# Editing a minibinder against a bacterial dehydrogenase domain

Target, a bacterial 3-hydroxyacyl-CoA dehydrogenase C-terminal domain-containing protein: MKKEQSGYVLDSLLIPLLVAGLKLWANGVADAATIDKTWMIATGSPFGPMAILDKNGMKTNYNIFNELAKTDPSLQQPAEKLKAELVDTNKLGEATGEGFYQYPNPAYLAKDFLSLSD

Starting binder, 69 residues: SNITEDERVFIELALEAYEERKAKGKATEDSKRAYRLLKRYRDGEIDRKEFYRELYAFLREVRERARRQ

A model of the two together, with the target as the first chain:
Amino acid sequence: MKKEQSGYVLDSLLIPLLVAGLKLWANGVADAATIDKTWMIATGSPFGPMAILDKNGMKTNYNIFNELAKTDPSLQQPAEKLKAELVDTNKLGEATGEGFYQYPNPAYLAKDFLSLSD
Amino acid sequence: SNITEDERVFIELALEAYEERKAKGKATEDSKRAYRLLKRYRDGEIDRKEFYRELYAFLREVRERARRQ
């Protein structure tokens, strides 16, 4: 029985997306809101990768990225930037009221952020 | 093109997700415009400076339209 086929495919696409978003942010290519707006508009998704990181929690994110950095050195600096700017400053995401965004009213839910549906 | 590998990976994921949405008849005008801009950058038709200039103008336009709604 292949009850978890859909979940497996989603998991295999989600990690690459989160890694891509983290690297863009960490390397100064774009800010978190720009990364998320671009993804949400282009794909119709209700969230972008940076919002998903806030939902995951920054300690969990750091543990994942730090583990991946063992086999992908390009993640070492992004993981350490996440730690220094978010983990070490207690901006752990939704659970602490702040991560890349402020909660409970994060910018990506604001009417003027972007309309992705209607 | 001066697109970075990080940008390429992100853009390829976004373009793939758009194509799936289009195949289901759910593409919007804004998603089509985003798709075309992302594709032009990936394909080397515009450089990074022009890409981000156009991207921020586009995002501002979408935000302004949403505020009037």
């Amino acid at each position: 029985m292949k009850k978890e086929q859909s979940g497996y495919v989603l998991d295999s696409l989600l990690i690459p997306l989160l890694v891509a978003g983290l690297k863009l942010w960490a390397n100064g290519v774009a800010d978190a809101a720009t990364i998320d707006k671009t993804w949400m508009i282009a794909t119709g998704s209700p969230f972008g990768p940076m919002a998903i990181l806030d939902k995951n929690g920054m300690k969990t994110n750091y543990n994942i990225f730090n583990e991946l950095a063992k086999t992908d050195p390009s993640l070492q600096q992004p993981a350490e930037k996440l730690k220094a700017e978010l983990v070490d400053t207690n901006k752990l995401g939704e659970a602490t009221g702040e991560g890349f965004y402020q909660y409970p009213n994060p910018a990506y839910l604001a009417k003027d952020f972007l309309s992705l549906s209607d | 093109s001066n697109i970075t590998e990080d940008e390429r990976v992100f853009i390829e994921l976004a373009l793939e997700a758009y194509e799936e949405r289009k195949a289901k008849g759910k593409a919007t005008e804004d998603s089509k415009r985003a798709y075309r801009l992302l594709k032009r950058y990936r394909d080397g038709e515009i450089d990074r400076k022009e890409f981000y200039r156009e991207l921020y103008a586009f995002l501002r336009e979408v935000r302004e339209r949403a505020r009037r709604q």

The binder's three helices meet a largely helical site. Helix 1 lies along target residues from Pro16 to Gly44, helix 2 passes target Ala42, and helix 3 runs from target Val29 and Thr34 toward the loop holding Asp112 and Leu114.

All structures and binding outcomes here are computed, not measured. Each mutant is compared with the parent, the best design at that point.

## The nonpolar patch and its surroundings

Consider F10P with F58L, a pair predicted to worsen binding greatly. In the parent, binder Phe10 sits among target Leu17, Ala20, Leu24, Ile35, Thr38 and Trp39, while binder Phe58 rests against target Ile41. The mutant has no reliable placement. Proline removes the ring and tends to disrupt helices, a plausible cause, though F58L may contribute.

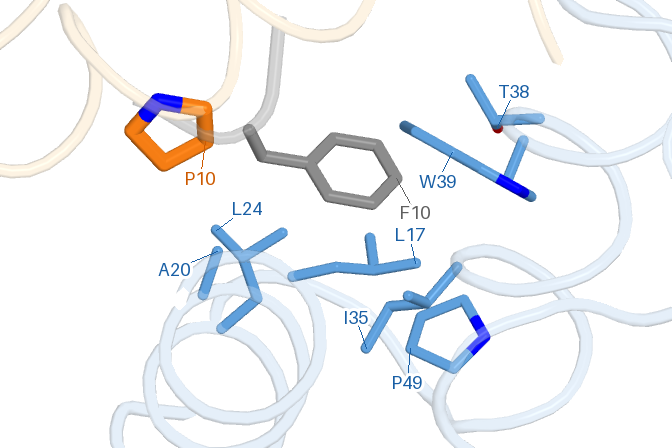
F10P overlaid on the parent's pose near target Leu17, Leu24, Ile35 and Trp39, with the old side chain gray, the new one orange and target residues blue. The close-ups each come from a single predicted structure, whose polar contacts are dashed; the text goes by what most predictions agree on, which may be fewer bonds.

L38A with L55F versus the parent: the predicted advantage goes to the parent. Binder Leu38 (helix 2) and Leu55 (helix 3) only graze the target, around Thr38, yet the mutant's position becomes uncertain. Shrinking one and enlarging the other may disturb how the binder's helices fit together.

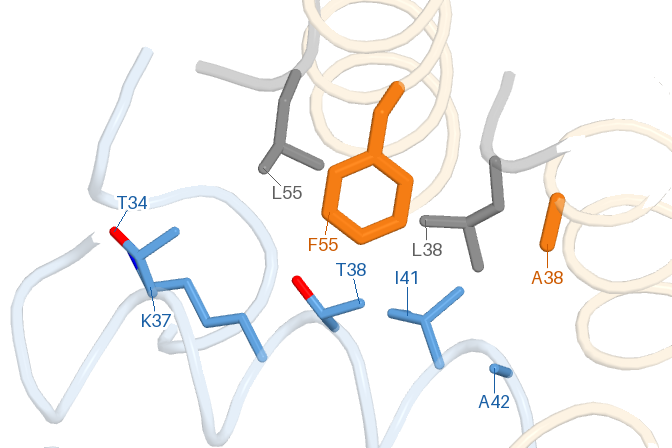
L38A and L55F near target Thr34, Thr38 and Ala42.

Consider E29R. Relative to the parent, predicted affinity is about the same. Neither glutamate nor arginine at this helix 2 position keeps a steady hold on the target, which may be why the charge reversal matters little. The parent stays.

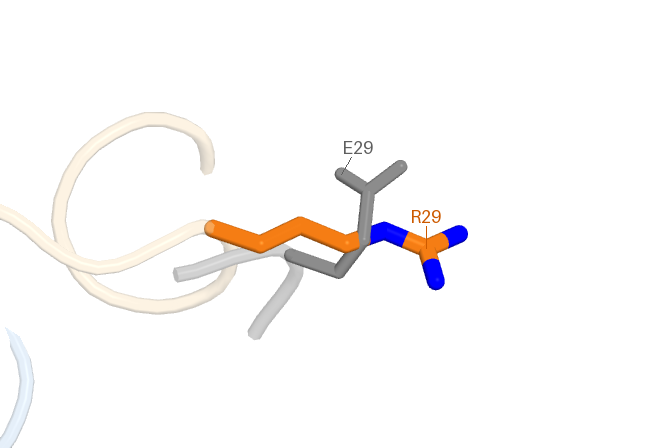
E29R, with no target residue close enough to draw.

Next come F10M and L59Y, and modelled binding worsens sharply. Methionine trades the rigid ring in the nonpolar patch for a flexible chain. On helix 3, tyrosine adds bulk where binder Leu59 lay against target Lys37. The mutant finds no dependable pose, and either edit could be responsible.

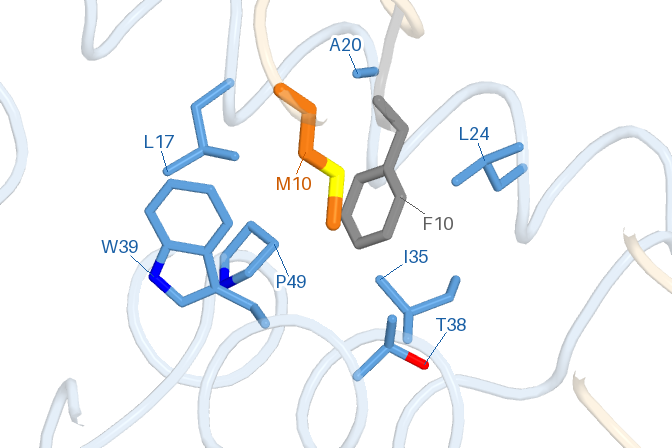
F10M beside target Leu17, Ala20, Leu24, Ile35 and Trp39.

## Helices 1 and 2 along the edge of the site

The change is E20R with E29R, and the predicted verdict is stabilizing for binding. Binder Glu20, on helix 1, has no lasting target contact, whereas Arg20 reaches target Leu10, probably with the nonpolar stretch of its side chain. Binder Arg29 still makes no steady contact and was neutral alone, so E20R is the likely source of the gain. Both edits carry forward.

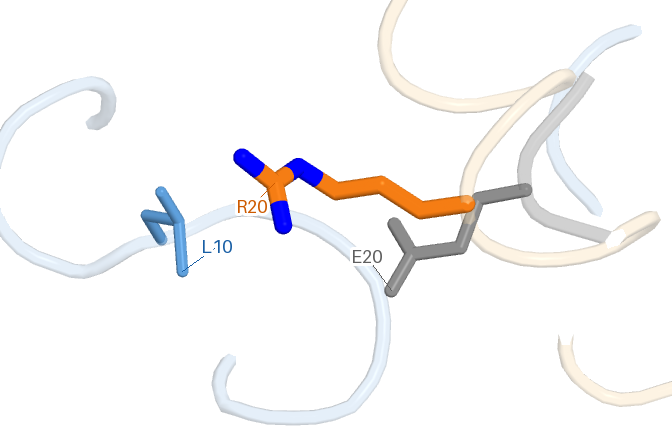
E20R and target Leu10.

Summary for A34L: a predicted setback. Binder Ala34, on helix 2, sits against target Ala42. Leucine also reaches target Thr38 and Ile41, but binder Val62 loses its contact with Ile41. The larger side chain seems to crowd a close fit, gaining contact locally at a neighbor's expense.

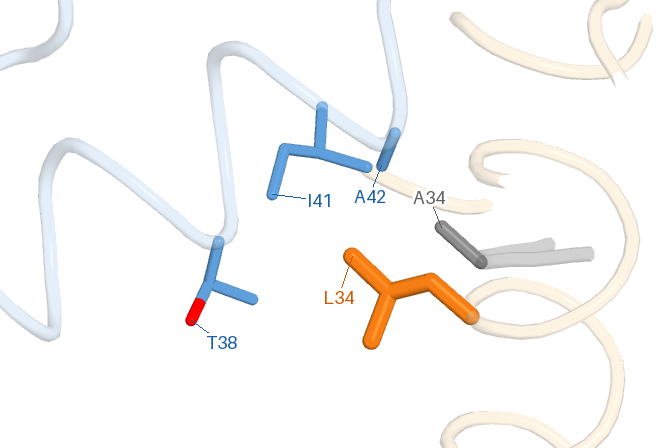
A34L against target Thr38, Ile41 and Ala42.

Consider A17G with Y18F, which together are predicted to improve binding. On helix 1, binder Ala17 meets target Trp39 and Thr43, while glycine only brushes Thr43. Binder Phe18 lightly touches target Ala42, as tyrosine did, and now Thr43 too. Elsewhere, binder Arg21 gains a hydrogen bond to the target Ile41 backbone, and binder Thr28 meets target Asp118. Trimming these side chains may let the binder settle differently, but their effects cannot be separated. Both are kept.

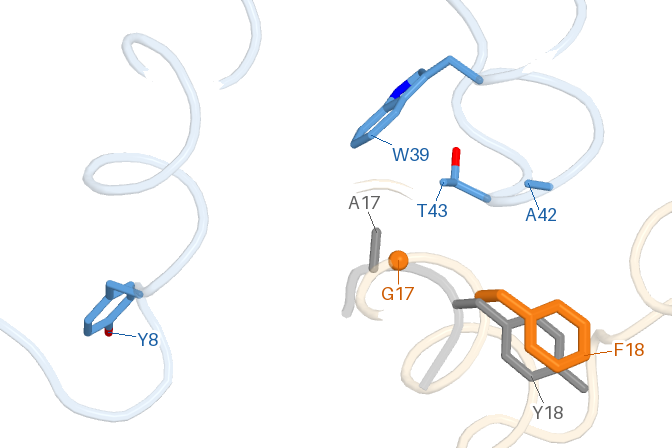
A17G and Y18F near target Trp39, Ala42 and Thr43.

D30N versus the parent: the mutant has the predicted advantage and becomes the parent. Both side chains at this helix 2 position skim target Ile41 and Ser115, and binder Thr28 loses its contact with target Asp118, so the contacts do not explain the gain. A neutral amide may be easier to accommodate near the target's acidic tail.

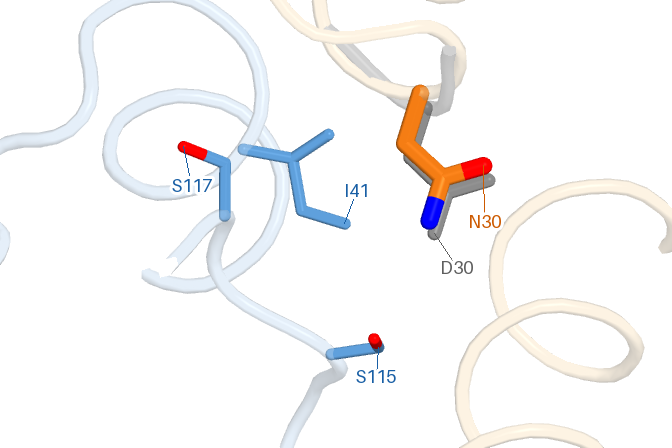
D30N near target Ile41, Ser115 and Ser117.

Consider R21L. Relative to the parent, computed affinity is raised, and the edit is kept. Leucine retains this helix 1 position's contacts with target Thr43 and Gly44 but gives up arginine's hydrogen bond to the target Ile41 backbone. A compact nonpolar side chain may cover this helix end at less cost than a long, charged one that must shed water.

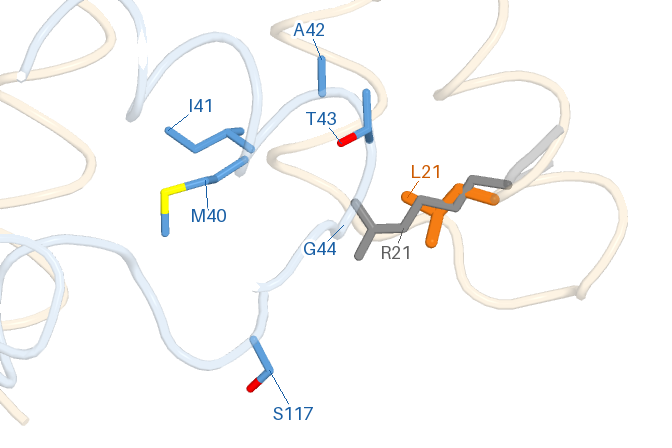
R21L beside target Ile41, Thr43 and Gly44.

## Across the central helix to the target's tail

With A14R and L59V, predicted binding worsens greatly, and no trustworthy pose remains. Binder Ala14, on helix 1, lies against target Trp39, where arginine probably lacks room. Valine shortens the side chain that met target Lys37 and favors a helix less than leucine does. Neither edit is tested alone.

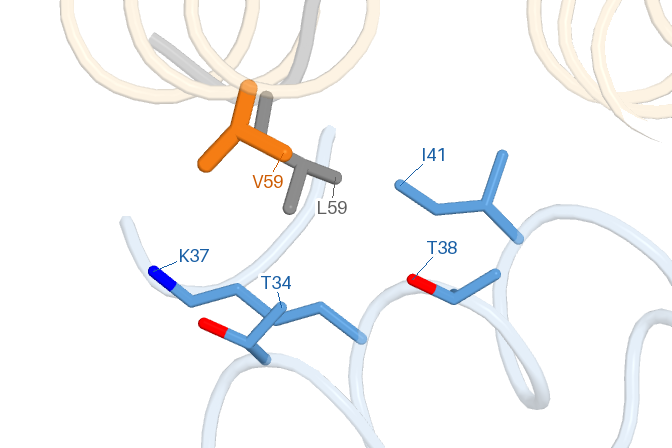
L59V overlaid on the parent's pose, near target Thr34, Lys37, Thr38 and Ile41.

The change is E7S with L38I, and the predicted verdict is strongly destabilizing. In the parent, binder Glu7 on helix 1 leans on target Val29, and binder Leu38 now sits against target Thr38. The mutant cannot be placed with confidence. Serine may be too short, or isoleucine's branch near the backbone may fit poorly.

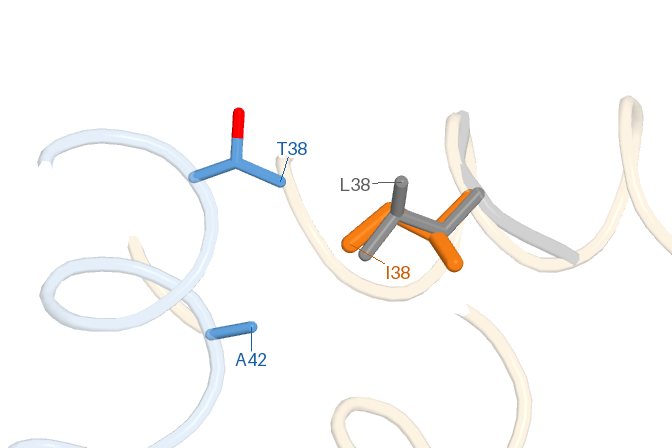
L38I near target Thr38 and Ala42.

Summary for R60E with V62L: a predicted improvement, and both helix 3 edits carry forward. Binder position 60 has no steady target contact before or after. Binder Leu62 keeps valine's contacts with target Ile41 and Leu114, and its backbone now hydrogen-bonds to that of target Ser115. Binder Asn30 and Ala34 close onto target Ile41, although binder Ser31 leaves target Ala42 and binder Arg67 loses a salt bridge to target Asp112. A better fit from leucine is the likelier explanation, but it is not isolated.

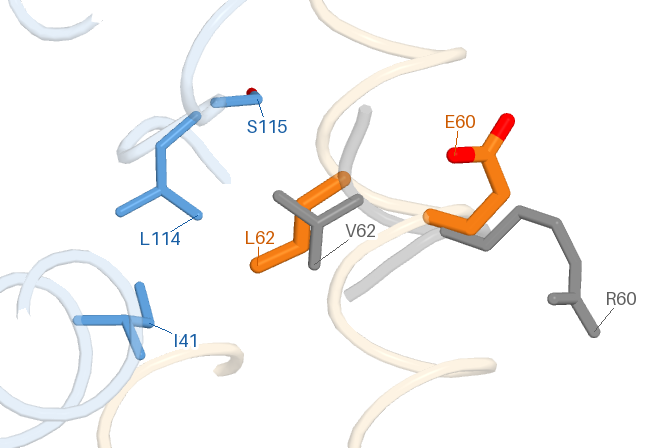
V62L and R60E, with target Ile41, Leu114 and Ser115.

Consider S31D with L59F, a pair predicted to worsen binding severely. Binder Ser31, on helix 2, just brushes target Ile41 and Ala42, and binder Leu59 lies along target Lys37. The mutant has no settled pose. A charge beside nonpolar residues could be costly, as could a ring in leucine's place.

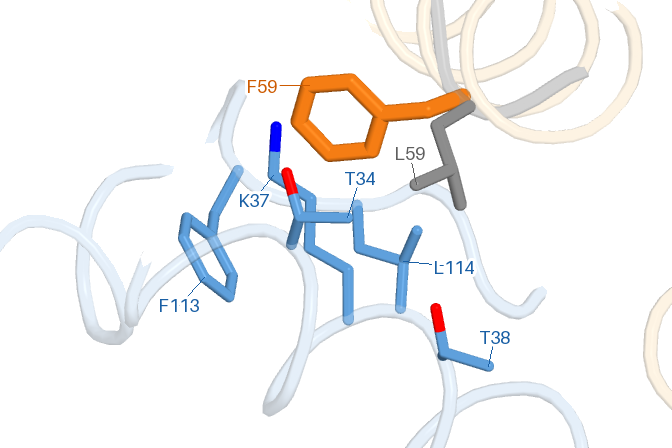
L59F overlaid on the parent's pose, near target Lys37, Thr38 and Leu114.

L55R with R63H versus the parent: a large predicted advantage to the parent. Binder Leu55 lightly touches target Thr34 and Thr38, and binder Arg63, further along helix 3, forms a salt bridge with target Asp112. The mutant's placement is unreliable. Arginine may bring charge into a sheltered spot, while the shorter, mostly neutral histidine is unlikely to sustain the bridge.

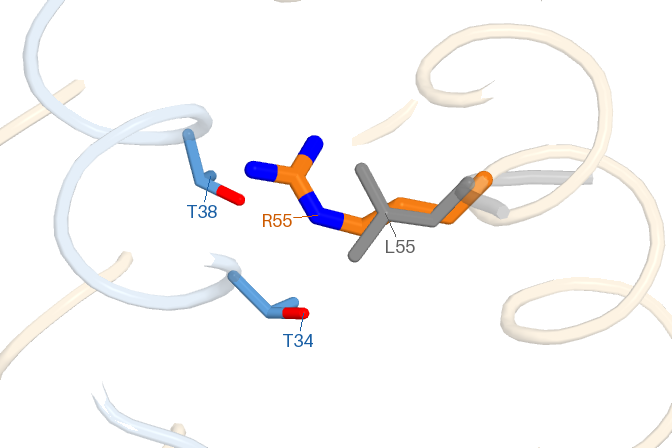
L55R overlaid on the parent's pose, near target Thr34 and Thr38.

Consider L38N. Relative to the parent, predicted affinity is much lower. Where binder Leu38 fits against target Thr38, asparagine only grazes Thr38 and Ala42. Helix 3 also loses the Leu62 backbone bond to target Ser115 and the Arg63 salt bridge to target Asp112. This single edit suggests that leucine's shape and nonpolar bulk support the wider interface, consistent with the losses in the alanine and isoleucine mutants.

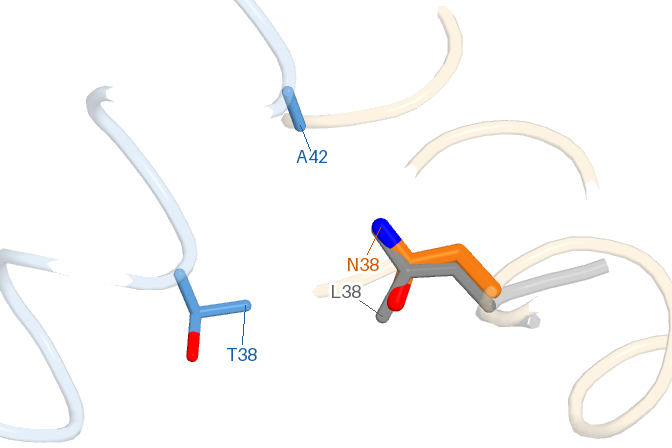
L38N beside target Thr38 and Ala42.

With A66M, modelled binding worsens markedly. Methionine meets target Asp112 and Ser115, as alanine does at this helix 3 position. However, binder Leu62 loses both target Leu114 and its backbone bond to Ser115, and binder Asn30 leaves target Ile41. The extra bulk probably wedges the target's tail away.

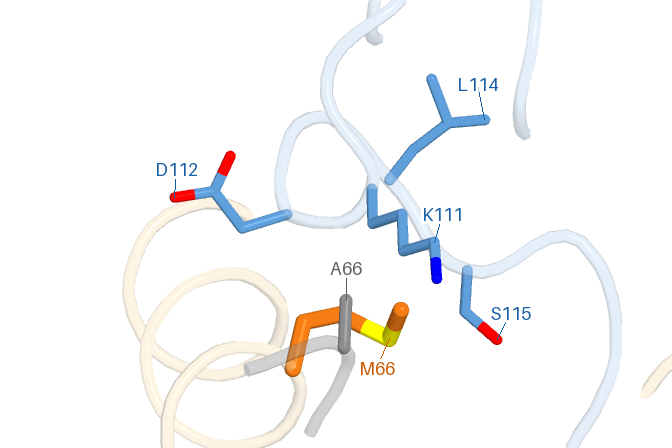
A66M near target Asp112, Leu114 and Ser115.

## What this target wants from a binder

The best design carries A17G, Y18F, E20R, R21L, E29R, D30N, R60E and V62L. It is predicted to bind far better than the start, with a confidently modelled interface.

Final sequence: SNITEDERVFIELALEGFERLKAKGKATRNSKRAYRLLKRYRDGEIDRKEFYRELYAFLEELRERARRQ

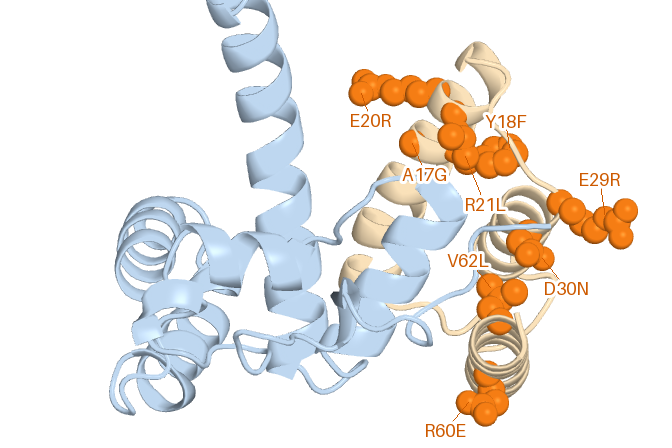
The final complex, with the target pale blue, the binder pale orange and side chains that differ from the start as orange spheres.

On helix 1, the predictions favor keeping binder Phe10 in the target's nonpolar patch, with Leu13 and a small Ala14 against target Trp39, and Leu21 over target Thr43 and Gly44. Binder Asp6 adds a hydrogen bond to target Asn27. Arginine appears helpful at binder position 20, though its contact with target Leu10 is not a steady feature of the final model.

On helices 2 and 3, they favor binder Leu38 against target Thr38, and Asn30, Ala34, Phe58 and Leu62 around target Ile41. The target's tail is held by polar contacts: binder Leu62 bonds through its backbone to Ser115, Asn30 to the Ser117 backbone, and the backbones of Arg29 and Asn30 to Asp118, while binder Arg63 pairs with Asp112.

The clearest things to avoid are bulk at binder positions 34 and 66 and a small polar residue at 38. Every replacement of binder Phe10, Leu55 or Leu59 also fares worse in the predictions, though always alongside a second edit, so the case for keeping them is less direct.